# A minibinder at the surface of PemK

Let's begin with the starting design, a 77-residue minibinder that was modelled with a strand, a loop and its helices lying against the growth inhibitor PemK.

The target: MTSFAEQDVPGRHGPTATTEADPRDVGRVRTEYAPAHDGDPDPGEIVWTWVPFEENDGRGKDRPVLVVAREAAGTLLAVQLSSKRHDGDREWVPIGSGPWDRSGRDSWVDVDRVLRLHEAGMRREACALDRMRFNSVVLRLRERYGWR

The starting binder: PNSESMEVDIEGLTMSMVATIEGDIAIYFITYKGMTVRAEDDYNPKEDSGDVKDVADDFVNYYSDDIIEAFKKLAAQ

Folding the sequences together gives this model.
């Protein structure tokens, strides 16, 4: 019997680790939908990174996240996806199913919690949310946090 | 139950899995062609599903490449 652990999950440790951002204290951000090309990750792309649990106790899990903005310094703002049902929960926006979940389950994104990512702290699999659903998520973030 | 047996399809390969939620962790035993690998990740009932099948689906979605690699290493021994 052989074992493995998630010791090398991108975004778990070091200077490229995923952190929580204060979305009301970010500067100018770029939210223009642009997931189309190889190169730097852009708004609309779904990527995987280690995401700390809300308790911030050193525990967490690799999760899909939706890139929603690019900051001037080159970091990315993102919101996490979950397949756990959040019907009627106003902090979670339903985004239906897509290629990020091979089981075909519906997903929700958490707009109450904004993450900051580094390009070197993520895993990419050429996965994006369509423009209409992305715009709905960004509209909720703009309404909630005053992003322009 | 806190433990369930299931079949999973990973890159066209059918494998068996026993997934268990145990306190603050989820534990997975995956068996393929007589070889078994063990894995675990953190578990938080506030953020994760209480349904072992959903937890296992998440794990397979996130770690399918690592599972395949683990079996390749075992087969090369």
């Amino acid at each position: 019997m052989t074992s493995f652990a998630e010791q090398d999950v991108p975004g778990r440790h070091g200077p490229t680790a995923t952190t929580e951002a204060d979305p009301r204290d970010v500067g100018r951000v770029r939210t223009e939908y642009a997931p189309a090309h190889d190169g730097d990750p852009d708004p609309g792309e779904i990527v995987w990174t280690w995401v700390p649990f809300e308790e911030n106790d050193g525990r967490g899990k690799d999760r899909p996240v939706l890139v929603v903005a690019r900051e001037a310094a080159g970091t990315l703002l993102a919101v996490q996806l979950s397949s756990k049902r959040h019907d009627g929960d106003r902090e979670w926006v339903p985004i239906g199913s897509g290629p990020w979940d091979r089981s075909g389950r519906d997903s929700w994104v958490d707009v109450d919690r904004v993450l900051r990512l580094h390009e070197a702290g993520m895993r990419r699999e050429a996965c994006a949310l369509d423009r209409m659903r992305f715009n709905s998520v960004v509209l909720r973030l703009r309404e909630r946090y005053g992003w322009r | 139950p806190n433990s369930e047996s299931m079949e999973v399809d990973i890159e066209g390969l059918t494998m068996s899995m026993v997934a268990t939620i145990e306190g603050d962790i989820a534990i997975y035993f995956i068996t393929y062609k007589g070889m078994t690998v063990r894995a675990e990740d953190d578990y938080n009932p506030k953020e994760d599903s209480g349904d072992v099948k959903d937890v296992a689906d998440d794990f397979v979605n996130y770690y399918s490449d690592d599972i395949i690699e683990a079996f390749k290493k075992l087969a090369a021994q």

All the structures and outcomes here came from computation, and none was measured.

The binder's fourth strand made backbone hydrogen bonds with target Thr2 and Phe4. The following loop lay across target Phe53, with binder Glu47 and Asp48 forming salt bridges to target Arg63. The first helix ran past target Arg105, Asp101 and Trp48, and the second helped cover target Phe4.

We'll compare each variant with the baseline, meaning the best design up to that point.

## Along the strand, loop and helices

We start with D41G/E47D, which scored below the baseline. Gly41 removed a charge near target Glu6. The shorter Asp47 still touched target Phe53 but lost the salt bridge to Arg63 and the hydrogen bond to Glu54's backbone. Lost reach may explain the drop, although glycine can also weaken a strand.

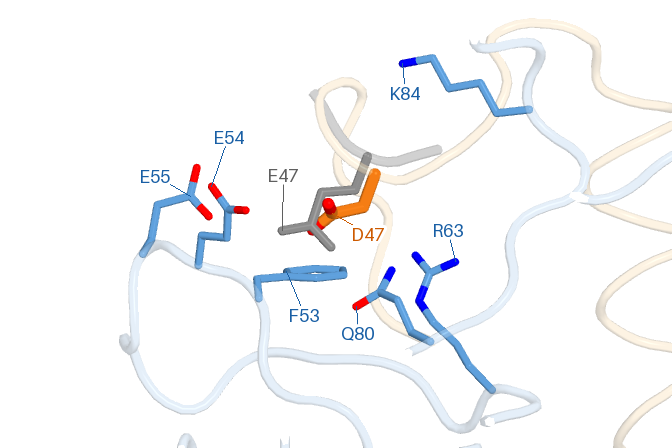
Binder substitution E47D, with the old side chain gray, the new one orange, and target residues including Phe53, Glu54 and Arg63 blue. Each close-up shows one of several predicted models, with close polar atoms joined by dashes; the discussion ignores those that don't recur across predictions.

With Y43W/N61Q, computed binding stayed about level. Binder residue 43 bonded to target Arg59 through its backbone, which tryptophan did as readily as tyrosine. Gln61 gave up a hydrogen bond to target Asp101 but still rested against it and bonded to Arg102's backbone. The pair was not kept.

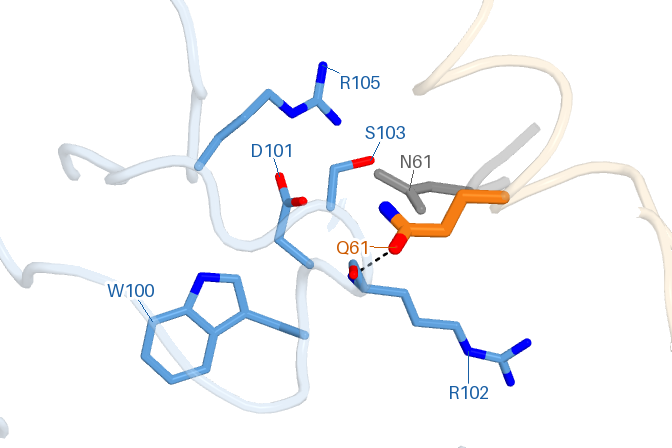
Binder substitution N61Q beside target Asp101 and Arg102.

D42H/N44T sent computed binding sharply down. Both new side chains still met target Phe53, but His42 lost the hydrogen bond to the backbone of target Gly60, and Thr44 lost the one to target Glu55. Those polar contacts may have mattered, though this variant could not separate them.

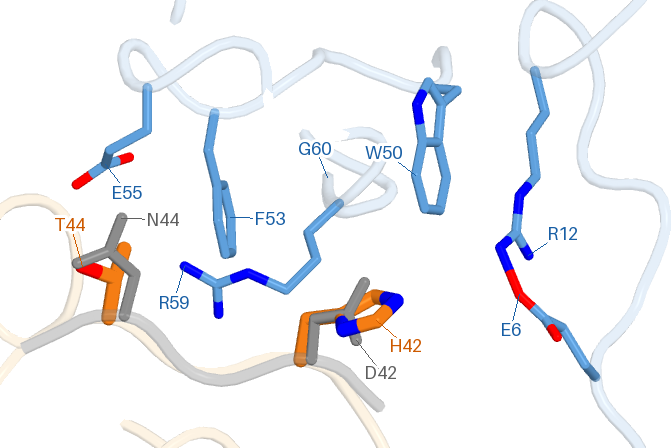
Binder substitutions D42H/N44T near target Phe53, Glu55, Arg59 and Gly60.

Next, E11D/F59I was predicted to be damaging. Binder Glu11 had only grazed target Arg102, and Asp11 made no lasting contact. Ile59 sat against target Phe4, as the phenylalanine had. Nearby, binder Asp58 and Tyr62 lost their hydrogen bonds to target Ser83 and Arg123, respectively, so the helix may have settled differently.

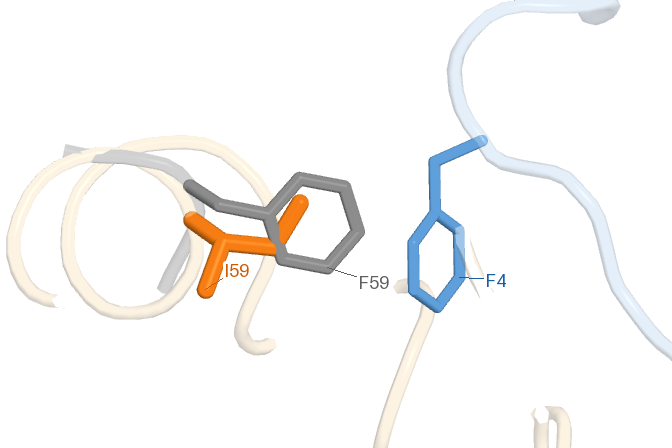
Binder substitution F59I beside target Phe4.

For Y63M/L74E, computed binding went up. Binder Tyr63 had brushed target Glu6 and Val9, and binder Leu74 had brushed target Thr2, while neither replacement held a steady contact. Binder Asp41 gained packing against target Lys61, but some packing on target Met1 and Phe4 disappeared. These contacts did not readily explain the gain. Both substitutions entered the baseline.

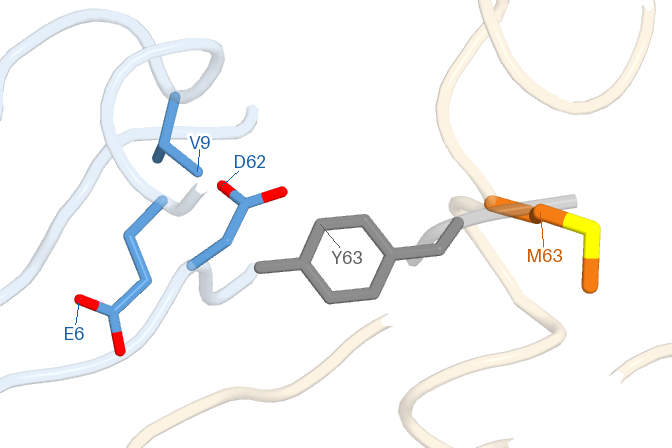
Binder substitution Y63M with target Glu6, Val9 and Asp62.

On that background, S49A/Y62R scored about the same. Binder residue 49 stayed at the fringe of target Lys84. Arg62 kept the tyrosine's contact with target Trp48, lost its backbone hydrogen bond to target Arg123, and leaned against target Asp62 and the similarly charged Lys61. Gains and costs may have cancelled, and the baseline stood.

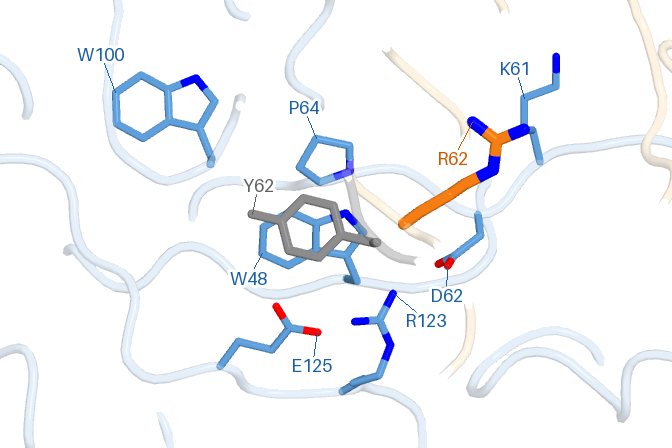
Binder substitution Y62R among target Trp48, Lys61, Asp62 and Arg123.

## Around target Phe53 and Trp48

Now consider E47Y, which lowered computed binding. The tyrosine lay against target Phe53, Glu54 and Gln80 and hydrogen-bonded to Glu54. But a neutral ring could not form glutamate's salt bridge with target Arg63, and the added packing apparently did not make up for it.

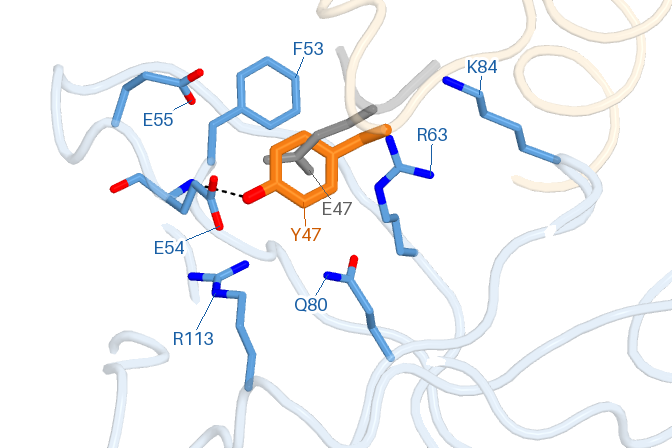
Binder substitution E47Y with target Phe53, Glu54, Arg63 and Gln80.

On the first helix, N61Y scored below the baseline. Asn61 had hydrogen-bonded to target Asp101 and the backbone of Arg102. Tyr61 bonded instead to the backbones of target Pro99 and Trp100, while binder Asp58 lost its bond to target Ser83. The larger ring perhaps disturbed a polar arrangement that suited an amide.

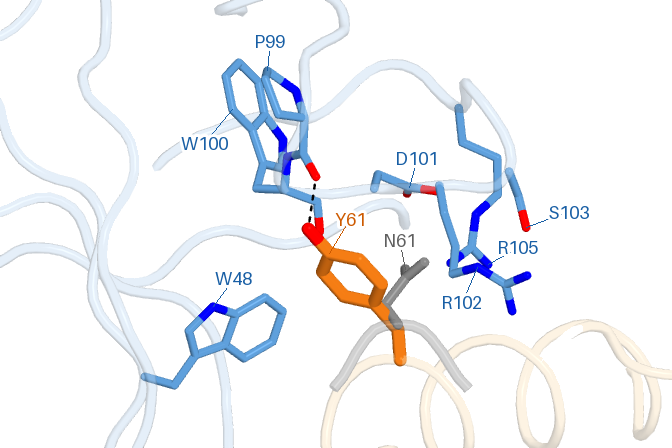
Binder substitution N61Y near target Trp48, Pro99, Trp100, Asp101 and Arg102.

Back in the loop, E47N was predicted to be damaging. Asn47 retained only the contact with target Phe53. Shorter than glutamate and uncharged, it engaged neither target Arg63 nor the Glu54 backbone, which again suggested that both reach and charge mattered.

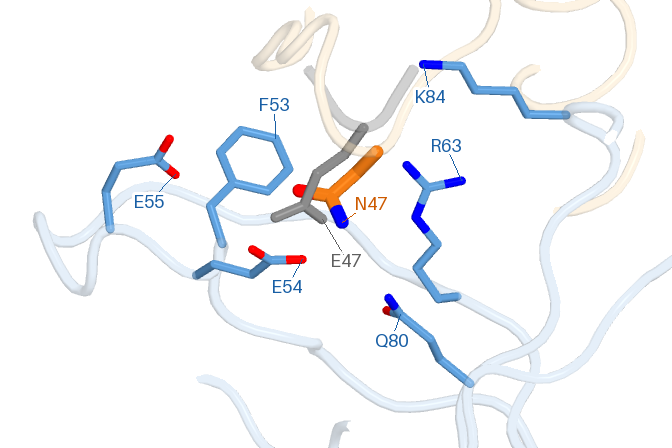
Binder substitution E47N beside target Phe53, Glu54 and Arg63.

What about N44K? It scored far below the baseline. Lys44 stayed on target Phe53 and replaced asparagine's hydrogen bond to target Glu55 with a salt bridge. However, binder Lys46 lost its own salt bridge to that same glutamate. The new lysine may simply have displaced its neighbour while crowding positive charge into the loop.

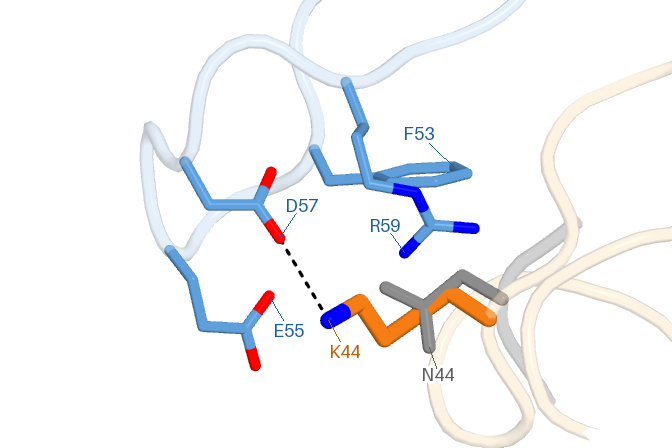
Binder substitution N44K with target Phe53, Glu55 and Arg59.

Y62S was predicted to be advantageous. Binder Tyr62 had rested on target Trp48 and Pro64. Serine touched target Asp62 instead and preserved the backbone hydrogen bond to target Arg123. Meanwhile, binder Asp57 gained contact with target Ser103, and binder Asp58 no longer sat near the like charge of target Asp101. A small side chain may have let the helix settle more comfortably. Ser62 was carried forward.

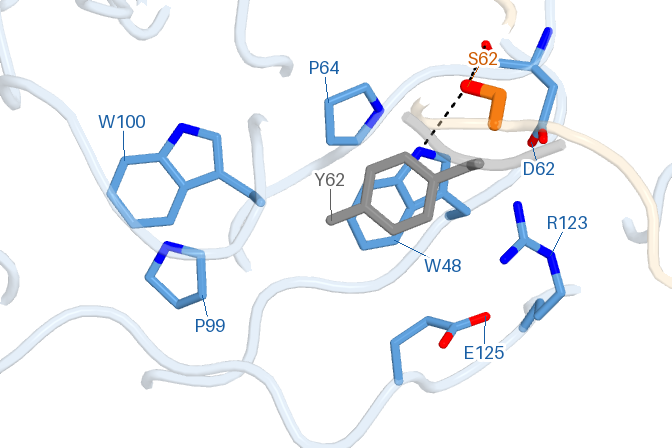
Binder substitution Y62S among target Trp48, Asp62, Pro64 and Arg123.

## The central loop and its flanks

Against this baseline, V37I/D57Y left computed binding essentially unchanged. Binder Val37 had packed against target Phe4, whereas Ile37 only skimmed target Ser3. Tyr57 lay against target Ser103 and Arg105 just as aspartate had, suggesting that this contact did not require a charge. Neither substitution was retained.

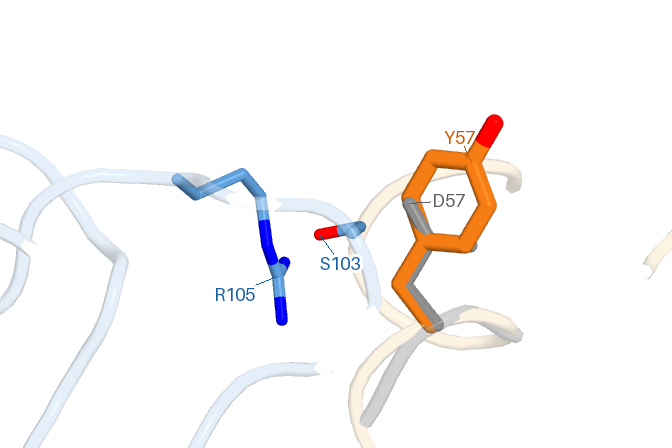
Binder substitution D57Y beside target Ser103 and Arg105.

With Y43E, computed binding went down steeply. Glu43 kept the backbone hydrogen bond to target Arg59 and added a salt bridge to target Lys61. But the whole binder shifted, losing strand contacts with target Thr2 and Phe4 and the helix's bond to target Ser83. Either the new charge or the missing ring could have caused that shift.

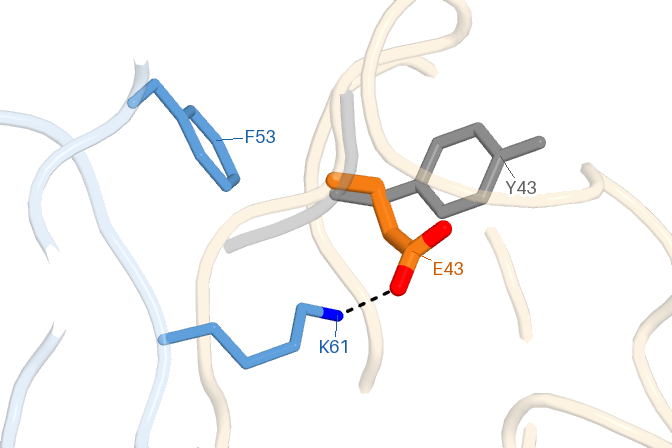
Binder substitution Y43E with target Phe53 and Lys61.

A little further along, P45L was predicted to be tolerated. The backbone of Pro45 had hydrogen-bonded to target Lys84, which Leu45 scarcely reached. That bond seemed dispensable, and the baseline kept its proline.

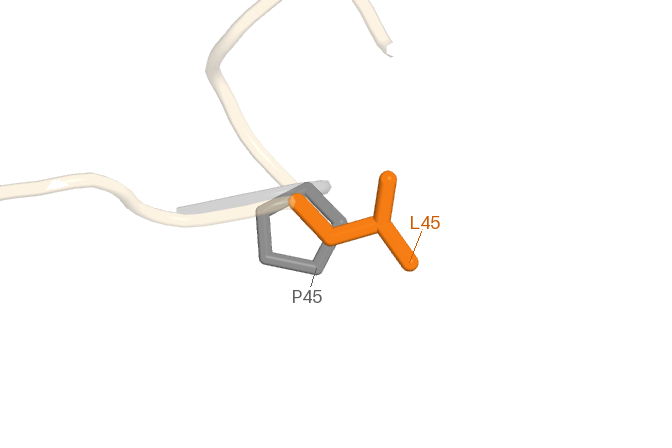
Binder substitution P45L, with no target residue near enough to be drawn.

N44G/N61D scored far below the baseline. Gly44 lost the hydrogen bond to target Glu55 and most of the contact with Phe53, and binder Lys46 and Glu47 lost their salt bridges too. Asp61 gained a salt bridge to target Arg105 but put a negative charge beside target Asp101. A loosened loop, repulsion at the helix, or both could have been responsible.

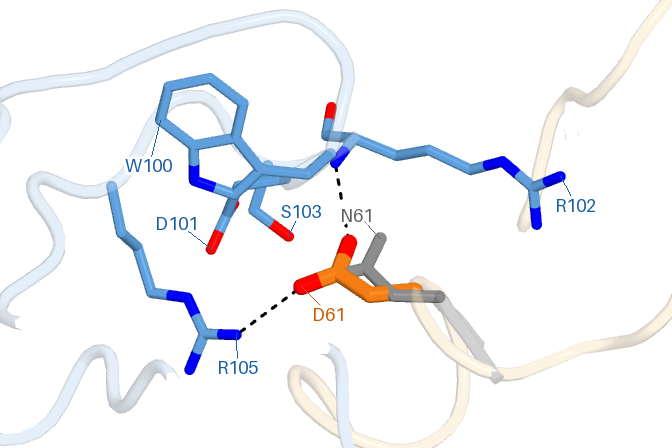
Binder substitution N61D near target Asp101, Arg102 and Arg105.

At the end of the strand, D42V scored level with the baseline and was not adopted. Valine lost the hydrogen bond to target Gly60 but removed a like charge near target Glu6, while keeping the Phe53 contact and the backbone bond to Lys61. So losing the Gly60 bond was probably not enough to explain the earlier D42H/N44T result.

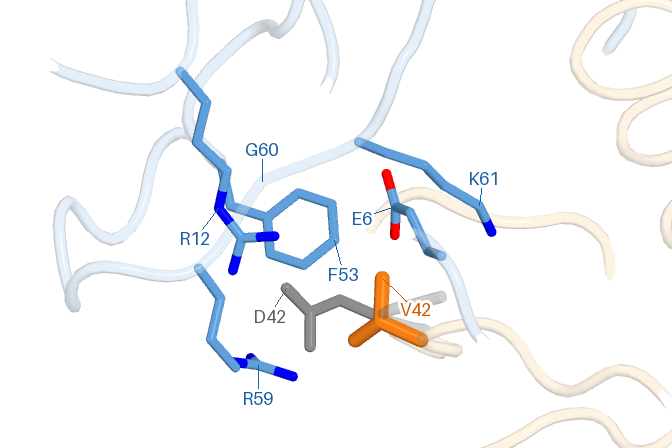
Binder substitution D42V among target Glu6, Phe53, Gly60 and Lys61.

The charge reversal E47K brought computed binding down. Lys47 formed a salt bridge with target Glu54, a like-charged neighbour of the old glutamate, but left target Arg63 and Phe53. Notice that every replacement at binder position 47 lost the Arg63 salt bridge, making it the likeliest common cause.

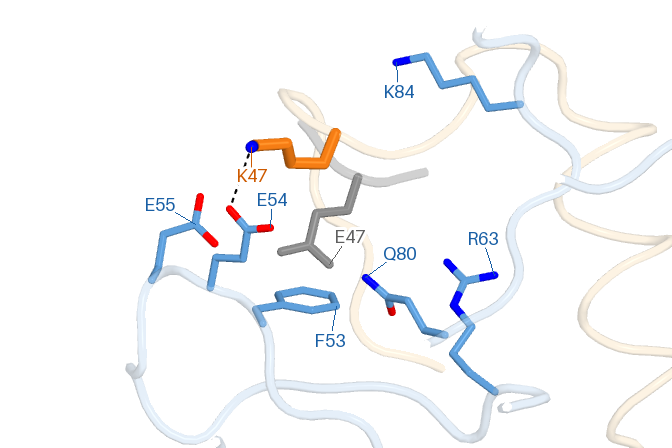
Binder substitution E47K with target Phe53, Glu54 and Arg63.

E40M/D58E was predicted to be strongly damaging. Binder Glu40 had made only glancing contact with target Ala5 and Glu6, and Met40 made none that lasted. The longer Glu58 still bonded to target Ser83, but traded the salt bridge with target Arg105 for bridges with Lys61 and Arg63. Binder Asp42 also lost its backbone bond to target Lys61. Glu58 may have competed with the loop for partners, although its effect was not isolated.

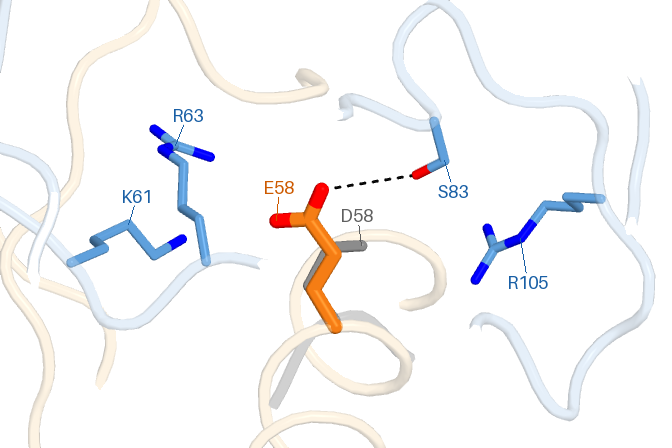
Binder substitution D58E among target Lys61, Arg63, Ser83 and Arg105.

## The interface as a whole

The best design carried Y62S/Y63M/L74E and scored far above the start, with a confidently predicted interface.

Its sequence: PNSESMEVDIEGLTMSMVATIEGDIAIYFITYKGMTVRAEDDYNPKEDSGDVKDVADDFVNSMSDDIIEAFKKEAAQ

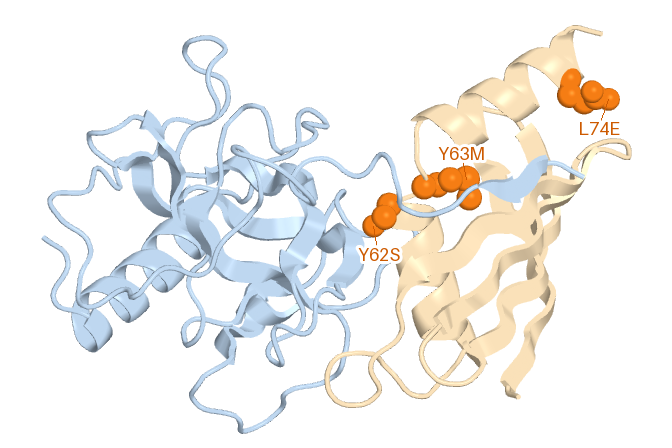
The final complex, with the target pale blue, the binder pale orange, and the side chains changed by Y62S/Y63M/L74E as orange spheres.

So what does PemK want from a binder? The predictions favored a strand paired with the backbone of target Thr2 and Phe4, followed by a polar loop over target Phe53. In that loop they favored the small amide of binder Asn44, with Lys46 free to pair with target Glu55, and a glutamate at position 47 reaching target Arg63 alongside binder Asp48. An aromatic residue suited binder position 43.

Along the binder's first helix, they favored Asp58 facing target Ser83 and Arg105, an amide at 61, and a small serine at 62. Binder Met63 and Glu74 helped as a pair, for unclear reasons, while valine at 42 and leucine at 45 were tolerated.

The predictions argued against lysine at binder position 44, glutamate at 43, tyrosine at 61, and any of the tested replacements for Glu47. Above all, they favored preserving the existing polar network, because variants that gained a salt bridge while disturbing established contacts repeatedly scored below the baseline.